# Shaping a minibinder around a tyrosine on an NTF2-family protein

A tyrosine stood out at this binding site, on a helix of a nuclear transport factor 2 (NTF2) family protein from Pseudomonadaceae. Around it lay greasy strand residues, a proline-bearing loop and a charged rim. Every structure and binding outcome here came from a prediction model, with nothing measured at the bench.

Target: MDKQLPPPIAAFYSLSNGQEGLLLGQCFSADAVVVDERRSHVGLDEISAWLSEAQRLYRFRAEPLEFLDQGAQAIIPTKVTGTFPGSPIELRYVFHINGERIERLEIR

Starting 80-residue minibinder: SRNVNDLAVVMFRLLLRRPFERVYTVRVPKGDKPVEEQLEEWRRWLAERGYLMYADYELLGEDDDSELYRVRFRLEEKPR

This is the structural model for those sequences.
């Protein structure tokens, strides 16, 4: 079943999965925040560092399973597959979009 | 189920900042590998990728389907 994700979210998944030619600033606003449990990554430089290190360590692919549009936020259960023990896992990505860019991403 | 169940989920969410130490409640389904074996697989996987993982665990209890452990672990980068 095909999903129609908002453009910045679709771009985020493509970027996460290694698509060349995409820039982080095309997905996230300049002051966006990624919240991962007890840590926040604020702004493009920190988010870039976070994403790059996760990609290098886990070598994962992220597949959106469903799009639960709740207006102010989008909840996307995501299958994450990689070389780590216990792969695959399912995580819950919660996006807040401001127009054309992601302002906040929480991973649950 | 909840926010802390599978070791793989816990480890994937582990932040790469150091030094760090984390304590989690981990659920191990009774049909799965023992927690010791799962931790050893992660230790080896991380060692191959430049990290040293130290872990201990304590059985907290169980329900119908799972054992529940408190796992304390610390992650360090290996010297170059």
């Amino acid at each position: 079943m095909d999903k129609q994700l908002p453009p910045p979210i679709a771009a985020f998944y493509s970027l996460s999965n290694g698509q060349e030619g995409l820039l982080l600033g095309q997905c996230f606003s300049a002051d966006a925040v990624v919240v991962d449990e007890r840590r926040s990554h604020v702004g493009l430089d920190e988010i870039s560092a976070w994403l790059s290190e996760a990609q290098r360590l886990y070598r994962f692919r992220a597949e959106p399973l469903e799009f639960l549009d709740q207006g102010a936020q989008a909840i996307i259960p995501t299958k994450v597959t990689g070389t780590f023990p216990g792969s695959p896992i399912e995580l819950r990505y919660v996006f807040h979009i401001n127009g054309e860019r992601i302002e906040r991403l929480e991973i649950r | 189920s909840r926010n802390v169940n599978d070791l793989a989920v816990v480890m994937f969410r582990l932040l790469l900042r150091r030094p760090f130490e984390r304590v989690y409640t981990v659920r191990v389904p009774k049909g799965d590998k023992p927690v010791e074996e799962q931790l050893e697989e992660w230790r080896r996987w991380l060692a191959e990728r430049g990290y040293l993982m130290y872990a201990d665990y304590e059985l907290l209890g169980e329900d119908d389907d799972s054992e529940l452990y408190r796992v304390r672990f610390r992650l360090e980068e290996k010297p170059r």

The binder's first helix set Phe12 against that tyrosine, the target's Tyr58, while its second laid Trp42 and Trp45 against target Phe84 and Pro85. Each round mutated the best binder so far, called the baseline.

## Round 1: W42F and W45F

W42F with W45F left predicted binding about the same. Both second-helix tryptophans had touched target Tyr58, Phe84 and Pro85. The variant could not be placed reliably, so the smaller rings' contacts remained unknown.

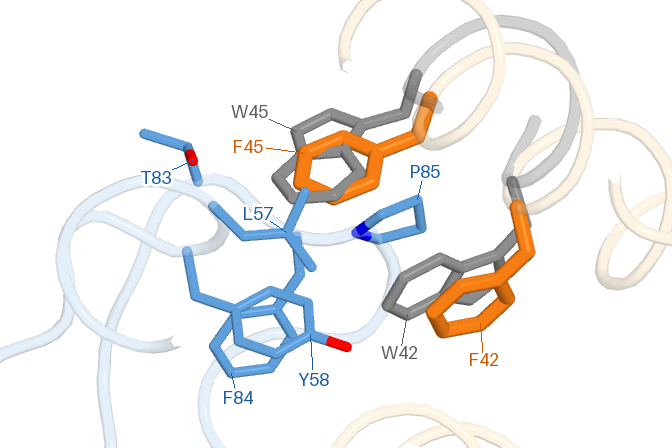
W45F and W42F near target Leu57, Tyr58, Thr83, Phe84 and Pro85, with old side chains gray, new ones orange and target residues blue. The close-ups each come from a single predicted structure, whose polar contacts are dashed; the text follows the consensus of the predictions, so the two can differ.

## Round 2: R49K

R49K made no real difference in silico. At this second-helix position, lysine leaned on target Leu57 as arginine had, probably because both have long hydrocarbon stems.

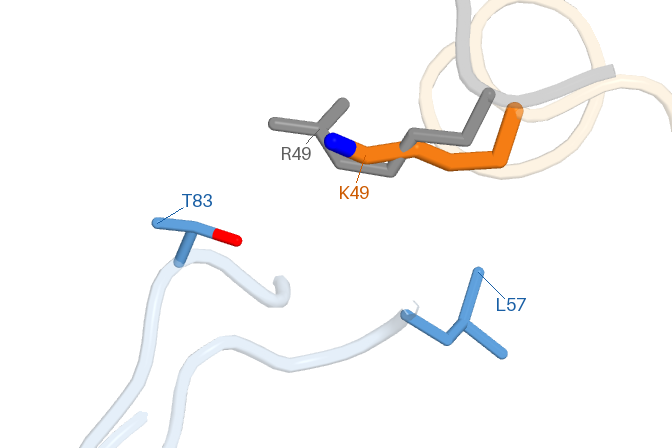
R49K beside target Leu57 and Thr83.

## Round 3: E41N

E41N was predicted to be neutral. Asparagine kept the second helix's contact with target Pro85, which apparently needed no negative charge. Binder Leu16 also reached target Trp50.

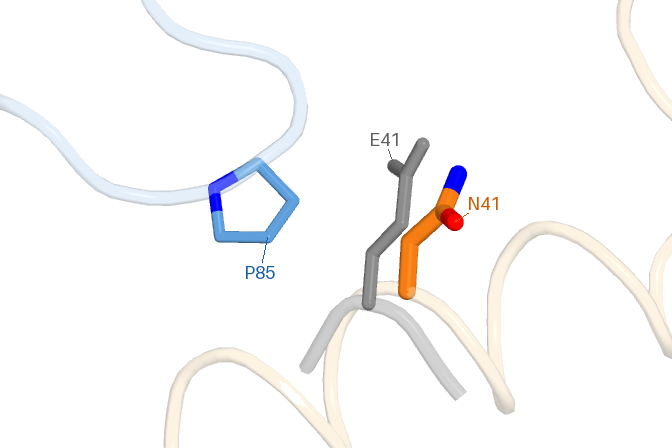
E41N beside target Pro85.

## Round 4: L14E

L14E matched the baseline in silico. This first-helix leucine had only grazed target Tyr58, so there was probably little to lose, and glutamate found no lasting partner.

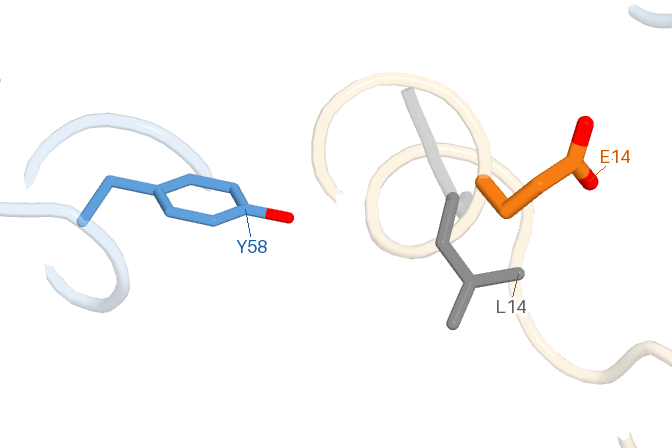
L14E near target Tyr58.

## Round 5: R13K and R49A

Together, R13K and R49A had little predicted effect. On the first helix, Arg13 had touched target Leu91 and Arg108 and hydrogen-bonded to Ile107's backbone; lysine kept only Arg108. Binder Ala49 scarcely reached target Leu57.

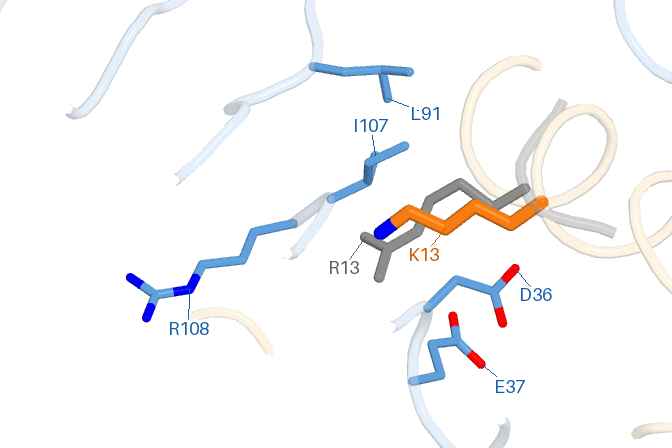
R13K among target Asp36, Glu37, Leu91, Ile107 and Arg108.

## Round 6: A8M, F12L, Y24R and R49S

A8M, F12L, Y24R and R49S came out level in silico. Binder Met8 stayed on target Gly86, while Leu12 kept Tyr58, Phe84 and Ile89 but lost Phe60, Val80 and Leu91. On the binder's first strand, Arg24 formed a salt bridge with target Glu37 but approached the like-charged Arg38. Ser49 only brushed target Leu57. Gains and losses may have cancelled.

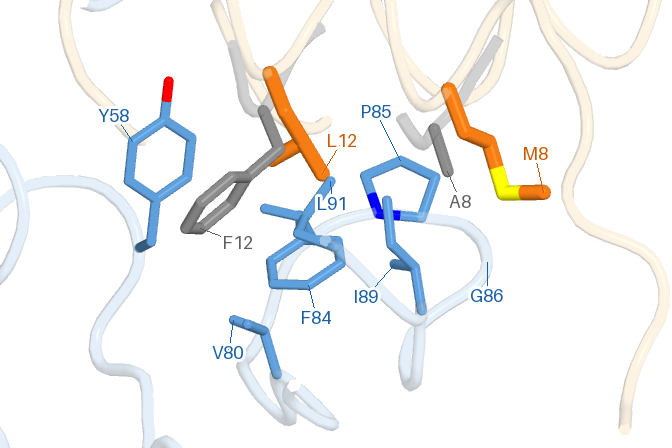
F12L and A8M near target Tyr58, Val80, Phe84, Gly86, Ile89 and Leu91.

## Round 7: A8I, E21Q, L46F and Y51Q

Predicted binding held steady with A8I, E21Q, L46F and Y51Q. Binder Ile8 reached target Ile89 as neighboring Val9 lost it, more a handover than a gain. Gln51, on the second strand, gave up tyrosine's hydrogen bond to target Glu53. Binder Gln21 and Phe46 made no steady contact.

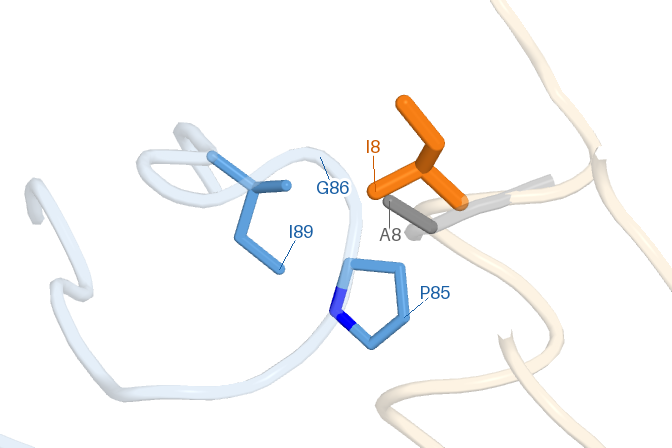
A8I beside target Pro85, Gly86 and Ile89.

## Round 8: R17T and W45L

R17T plus W45L neither outperformed nor underperformed in silico. Leucine kept target Phe84 and Pro85 but lost tryptophan's reach to Leu57, Tyr58 and Thr83. New first-helix contacts may have compensated, including Thr17 with target Arg39 and Leu15 with target Glu53 and Leu57.

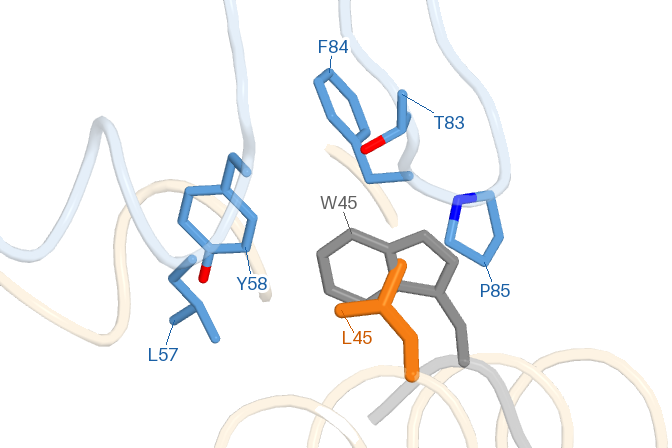
W45L near target Leu57, Tyr58, Thr83, Phe84 and Pro85.

## Round 9: F12M and R49S

F12M and R49S brought no appreciable predicted change. Like leucine before it, methionine covered only target Tyr58, Phe84 and Ile89, and serine made glancing contacts. The binder shifted, pulling its Arg13 off target Ile107 and Arg108. The starting design remained the baseline.

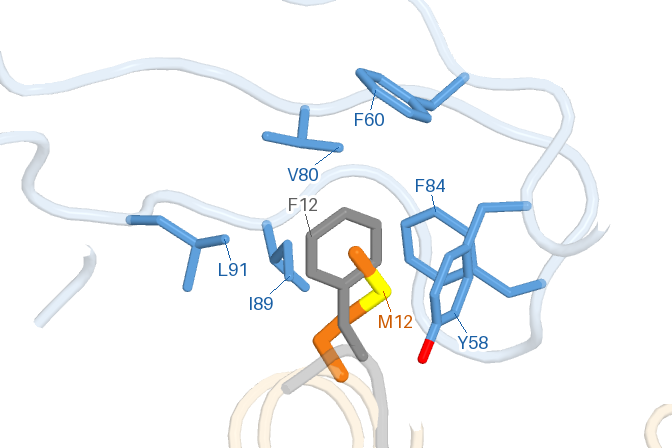
F12M among target Tyr58, Phe60, Val80, Phe84, Ile89 and Leu91.

## Round 10: F12Y and L46K

F12Y with L46K was predicted to improve binding and became the baseline. Tyrosine kept the backbone hydrogen bond to target Tyr58 and all of phenylalanine's nonpolar partners except Phe60. On the second helix, Lys46 hydrogen-bonded to target Tyr58, where leucine had merely skimmed Leu57. Either mutation, or both, could have been responsible.

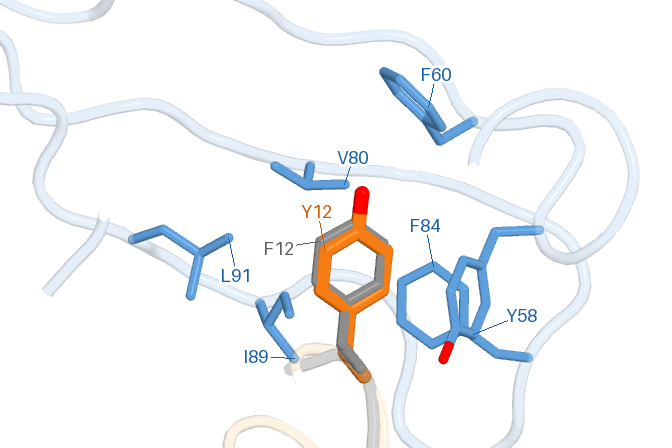
F12Y among target Tyr58, Phe60, Val80, Phe84, Ile89 and Leu91.

## Round 11: R13K and Y51L

R13K and Y51L tied with the baseline in silico and were not kept. Binder Arg13 now formed salt bridges with target Asp36 and Glu37. Lysine, with fewer hydrogen-bond donors, held only Glu37 and the Leu91 contact. Binder Leu51 lost the bond to target Glu53, yet these losses carried no evident cost.

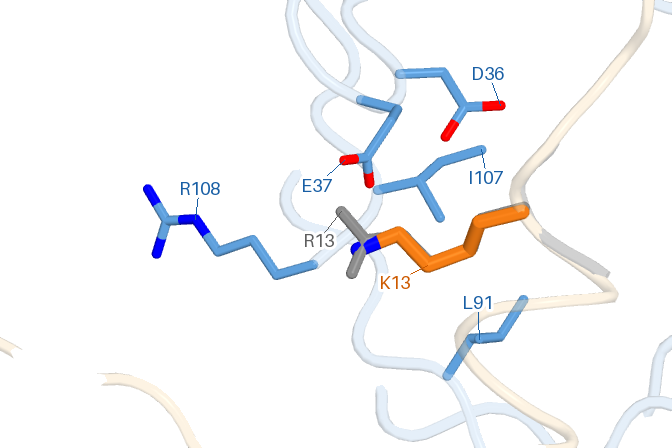
R13K near target Asp36, Glu37, Leu91, Ile107 and Arg108.

## Round 12: W45F

W45F alone outperformed the baseline in silico and was carried forward. Phenylalanine covered the same target residues, Leu57, Tyr58, Thr83, Phe84 and Pro85, without tryptophan's hydrogen bond to the Thr83 backbone. Binder Arg49 gained a backbone hydrogen bond with target Arg56, hinting that the smaller ring let the helix settle better. Unlike round 1, this variant retained Trp42 and included round 10's mutations.

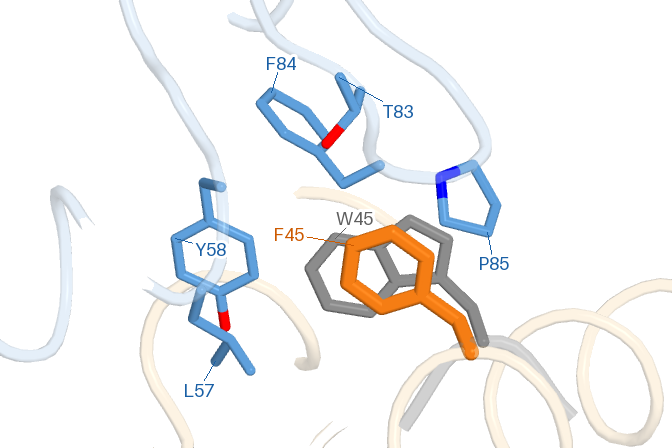
W45F against target Leu57, Tyr58, Thr83, Phe84 and Pro85.

## Round 13: L15A and E77P

L15A and E77P were predicted to improve binding greatly, and both joined the baseline. The contacts did not explain why. Trimming the first helix's Leu15 removed packing against target Ala54 and Tyr58, and binder Met11 lost its backbone bond to Tyr58. Position 77, on the third strand, had no steady partner before or after.

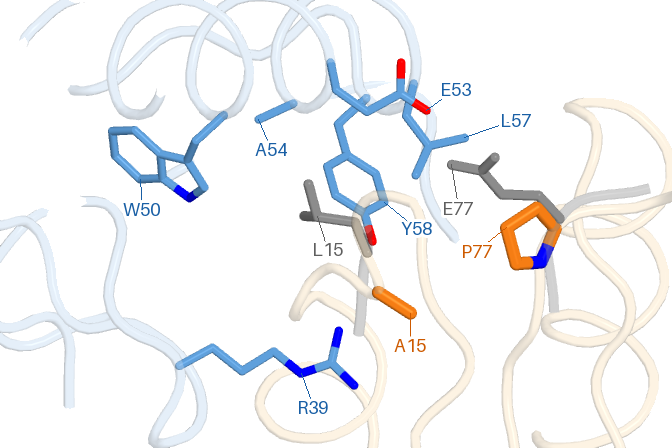
L15A and E77P, shown with target Arg39, Trp50, Glu53, Ala54, Leu57 and Tyr58.

## Round 14: F20H, Y24R, F45Y and R49L

F20H, Y24R, F45Y and R49L underperformed badly in silico and were dropped. Binder His20 lost target Arg39, and Leu49 lost the hydrogen bonds with target Arg56 and Leu57. New bonds formed, from binder Arg24 to target Glu37 and from Tyr45 to target Thr83 and the Leu57 backbone. The binder also shifted, perhaps trading a good fit for those polar contacts, but no single mutation could be blamed.

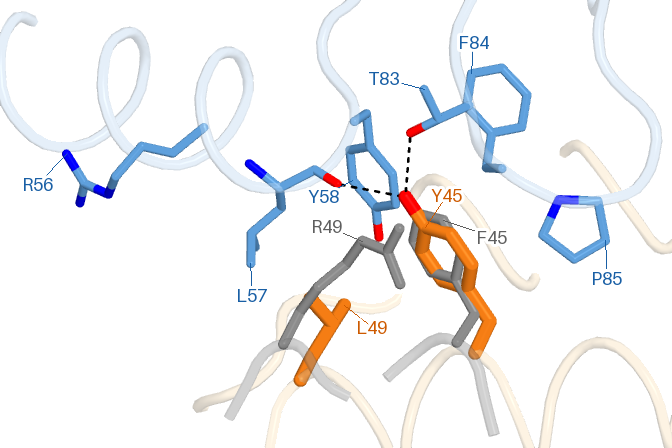
F45Y and R49L near target Arg56, Leu57, Tyr58, Thr83, Phe84 and Pro85.

## Round 15: V9A

V9A was predicted to impair binding severely and was discarded. This first-helix valine had rested on target Ile89 and Leu91. Removing two methyl groups may have left this baseline short of support there, though the variant's placement was too uncertain to tell.

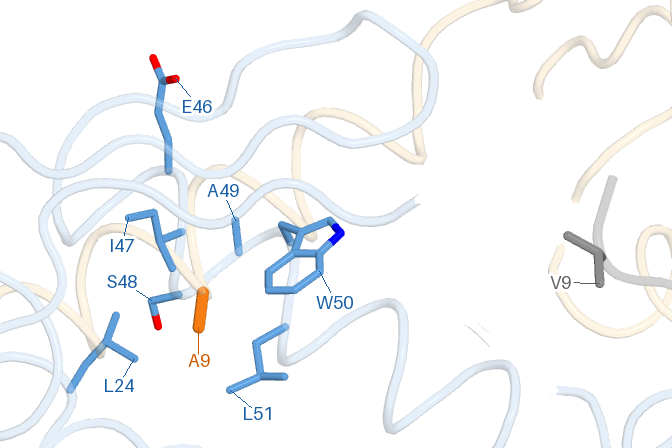
V9A, with the variant laid onto the earlier design's pose, shown with target Leu24 and Glu46 through Leu51.

## Round 16: V9A, R18G, Y24V and K46L

Combined with R18G, Y24V and K46L, V9A outperformed the baseline in silico, and all four were kept. Alanine held target Ile89 but lost Leu91, which binder Val4 and Arg13 now covered, possibly making up for the missing valine.

In a binder loop, Gly18 removed a positive charge near target Arg39, along with a backbone hydrogen bond. Binder Val24 let go of target Glu37, and the restored Leu46 exchanged lysine's bond to target Tyr58 for packing on Leu57. Which mutation offset V9A remained unresolved.

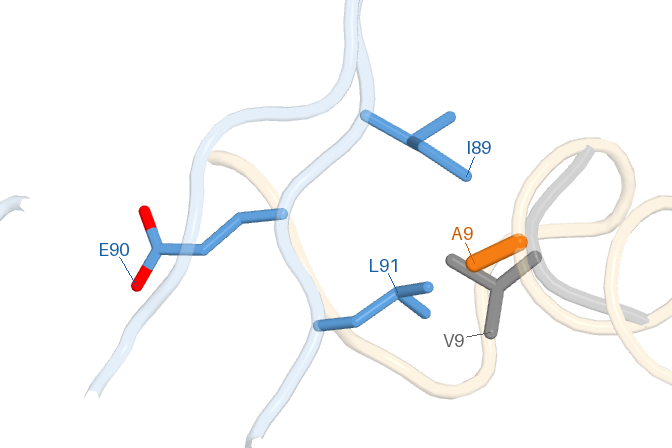
V9A beside target Ile89, Glu90 and Leu91.

## Round 17: A8V, Y12W, R13H and R49P

A8V, Y12W, R13H and R49P sharply impaired predicted binding and were rejected. Binder Trp12 touched only target Leu57 and Tyr58, abandoning Val80, Phe84, Ile89 and Leu91. His13 left target Glu37 for Trp50 and Tyr58, Val8 lost target Gly86, and Pro49 lost the hydrogen bonds with target Arg56 and Leu57. An oversized ring, a lost charge or a helix-disrupting proline could each have contributed.

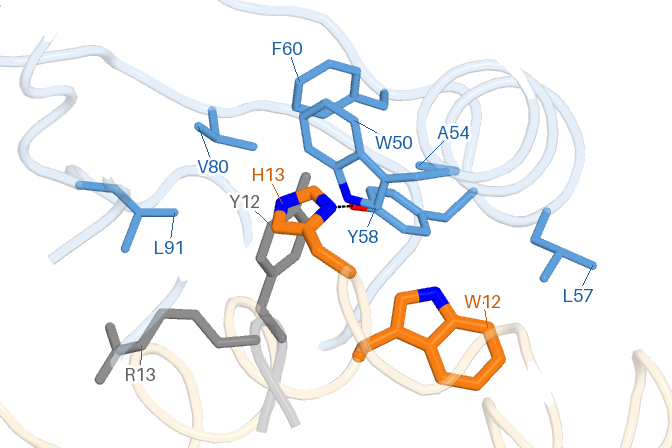
Y12W and R13H, with the old binder laid onto the new pose, near target Trp50, Leu57, Tyr58, Val80 and Leu91.

## The resulting design

The round 16 design was the best overall, far outperforming the start in silico with a confidently modelled interface. It carried V9A, F12Y, L15A, R18G, Y24V, W45F and E77P.

Final sequence: SRNVNDLAAVMYRLALRGPFERVVTVRVPKGDKPVEEQLEEWRRFLAERGYLMYADYELLGEDDDSELYRVRFRLEPKPR

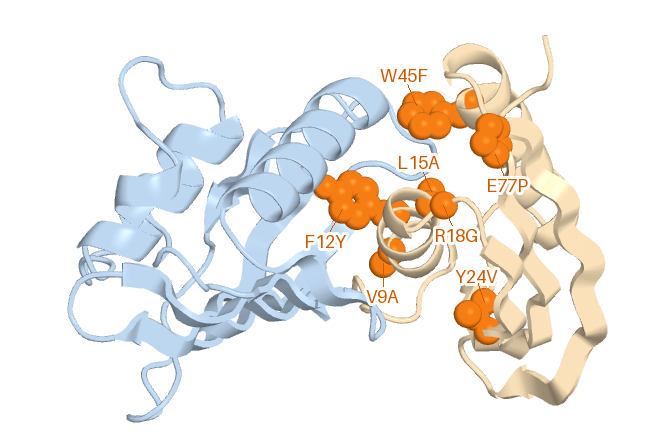
The final complex, with the target pale blue, the binder pale orange and side chains that differ from the start as orange spheres.

## What this target wants

The predictions favored aromatic rings on both helices around the target's Tyr58 and Phe84. Binder Tyr12 reached on to target Val80, Ile89 and Leu91, while Trp42 and Phe45 covered target Pro85. Phenylalanine's advantage over tryptophan at 45 was the only gain isolated to one mutation.

At the edges, the favored design paired binder Arg13 and Arg22 with target Glu37, Arg49 with the Arg56–Leu57 stretch, and Tyr51 with Glu53, though substitutions at 13, 49 and 51 were tolerated in earlier baselines. Alanine at 15 and proline at 77 were favored as a pair.

The predictions argued against shrinking binder position 9 without other changes, such as those that brought new cover to target Leu91. Trp12, His13, Tyr45 and Leu49 or Pro49 also warranted caution, although each appeared only alongside other mutations. Extra hydrogen bonds alone were a poor guide, and the favored designs all kept the nonpolar patch around target Tyr58 covered.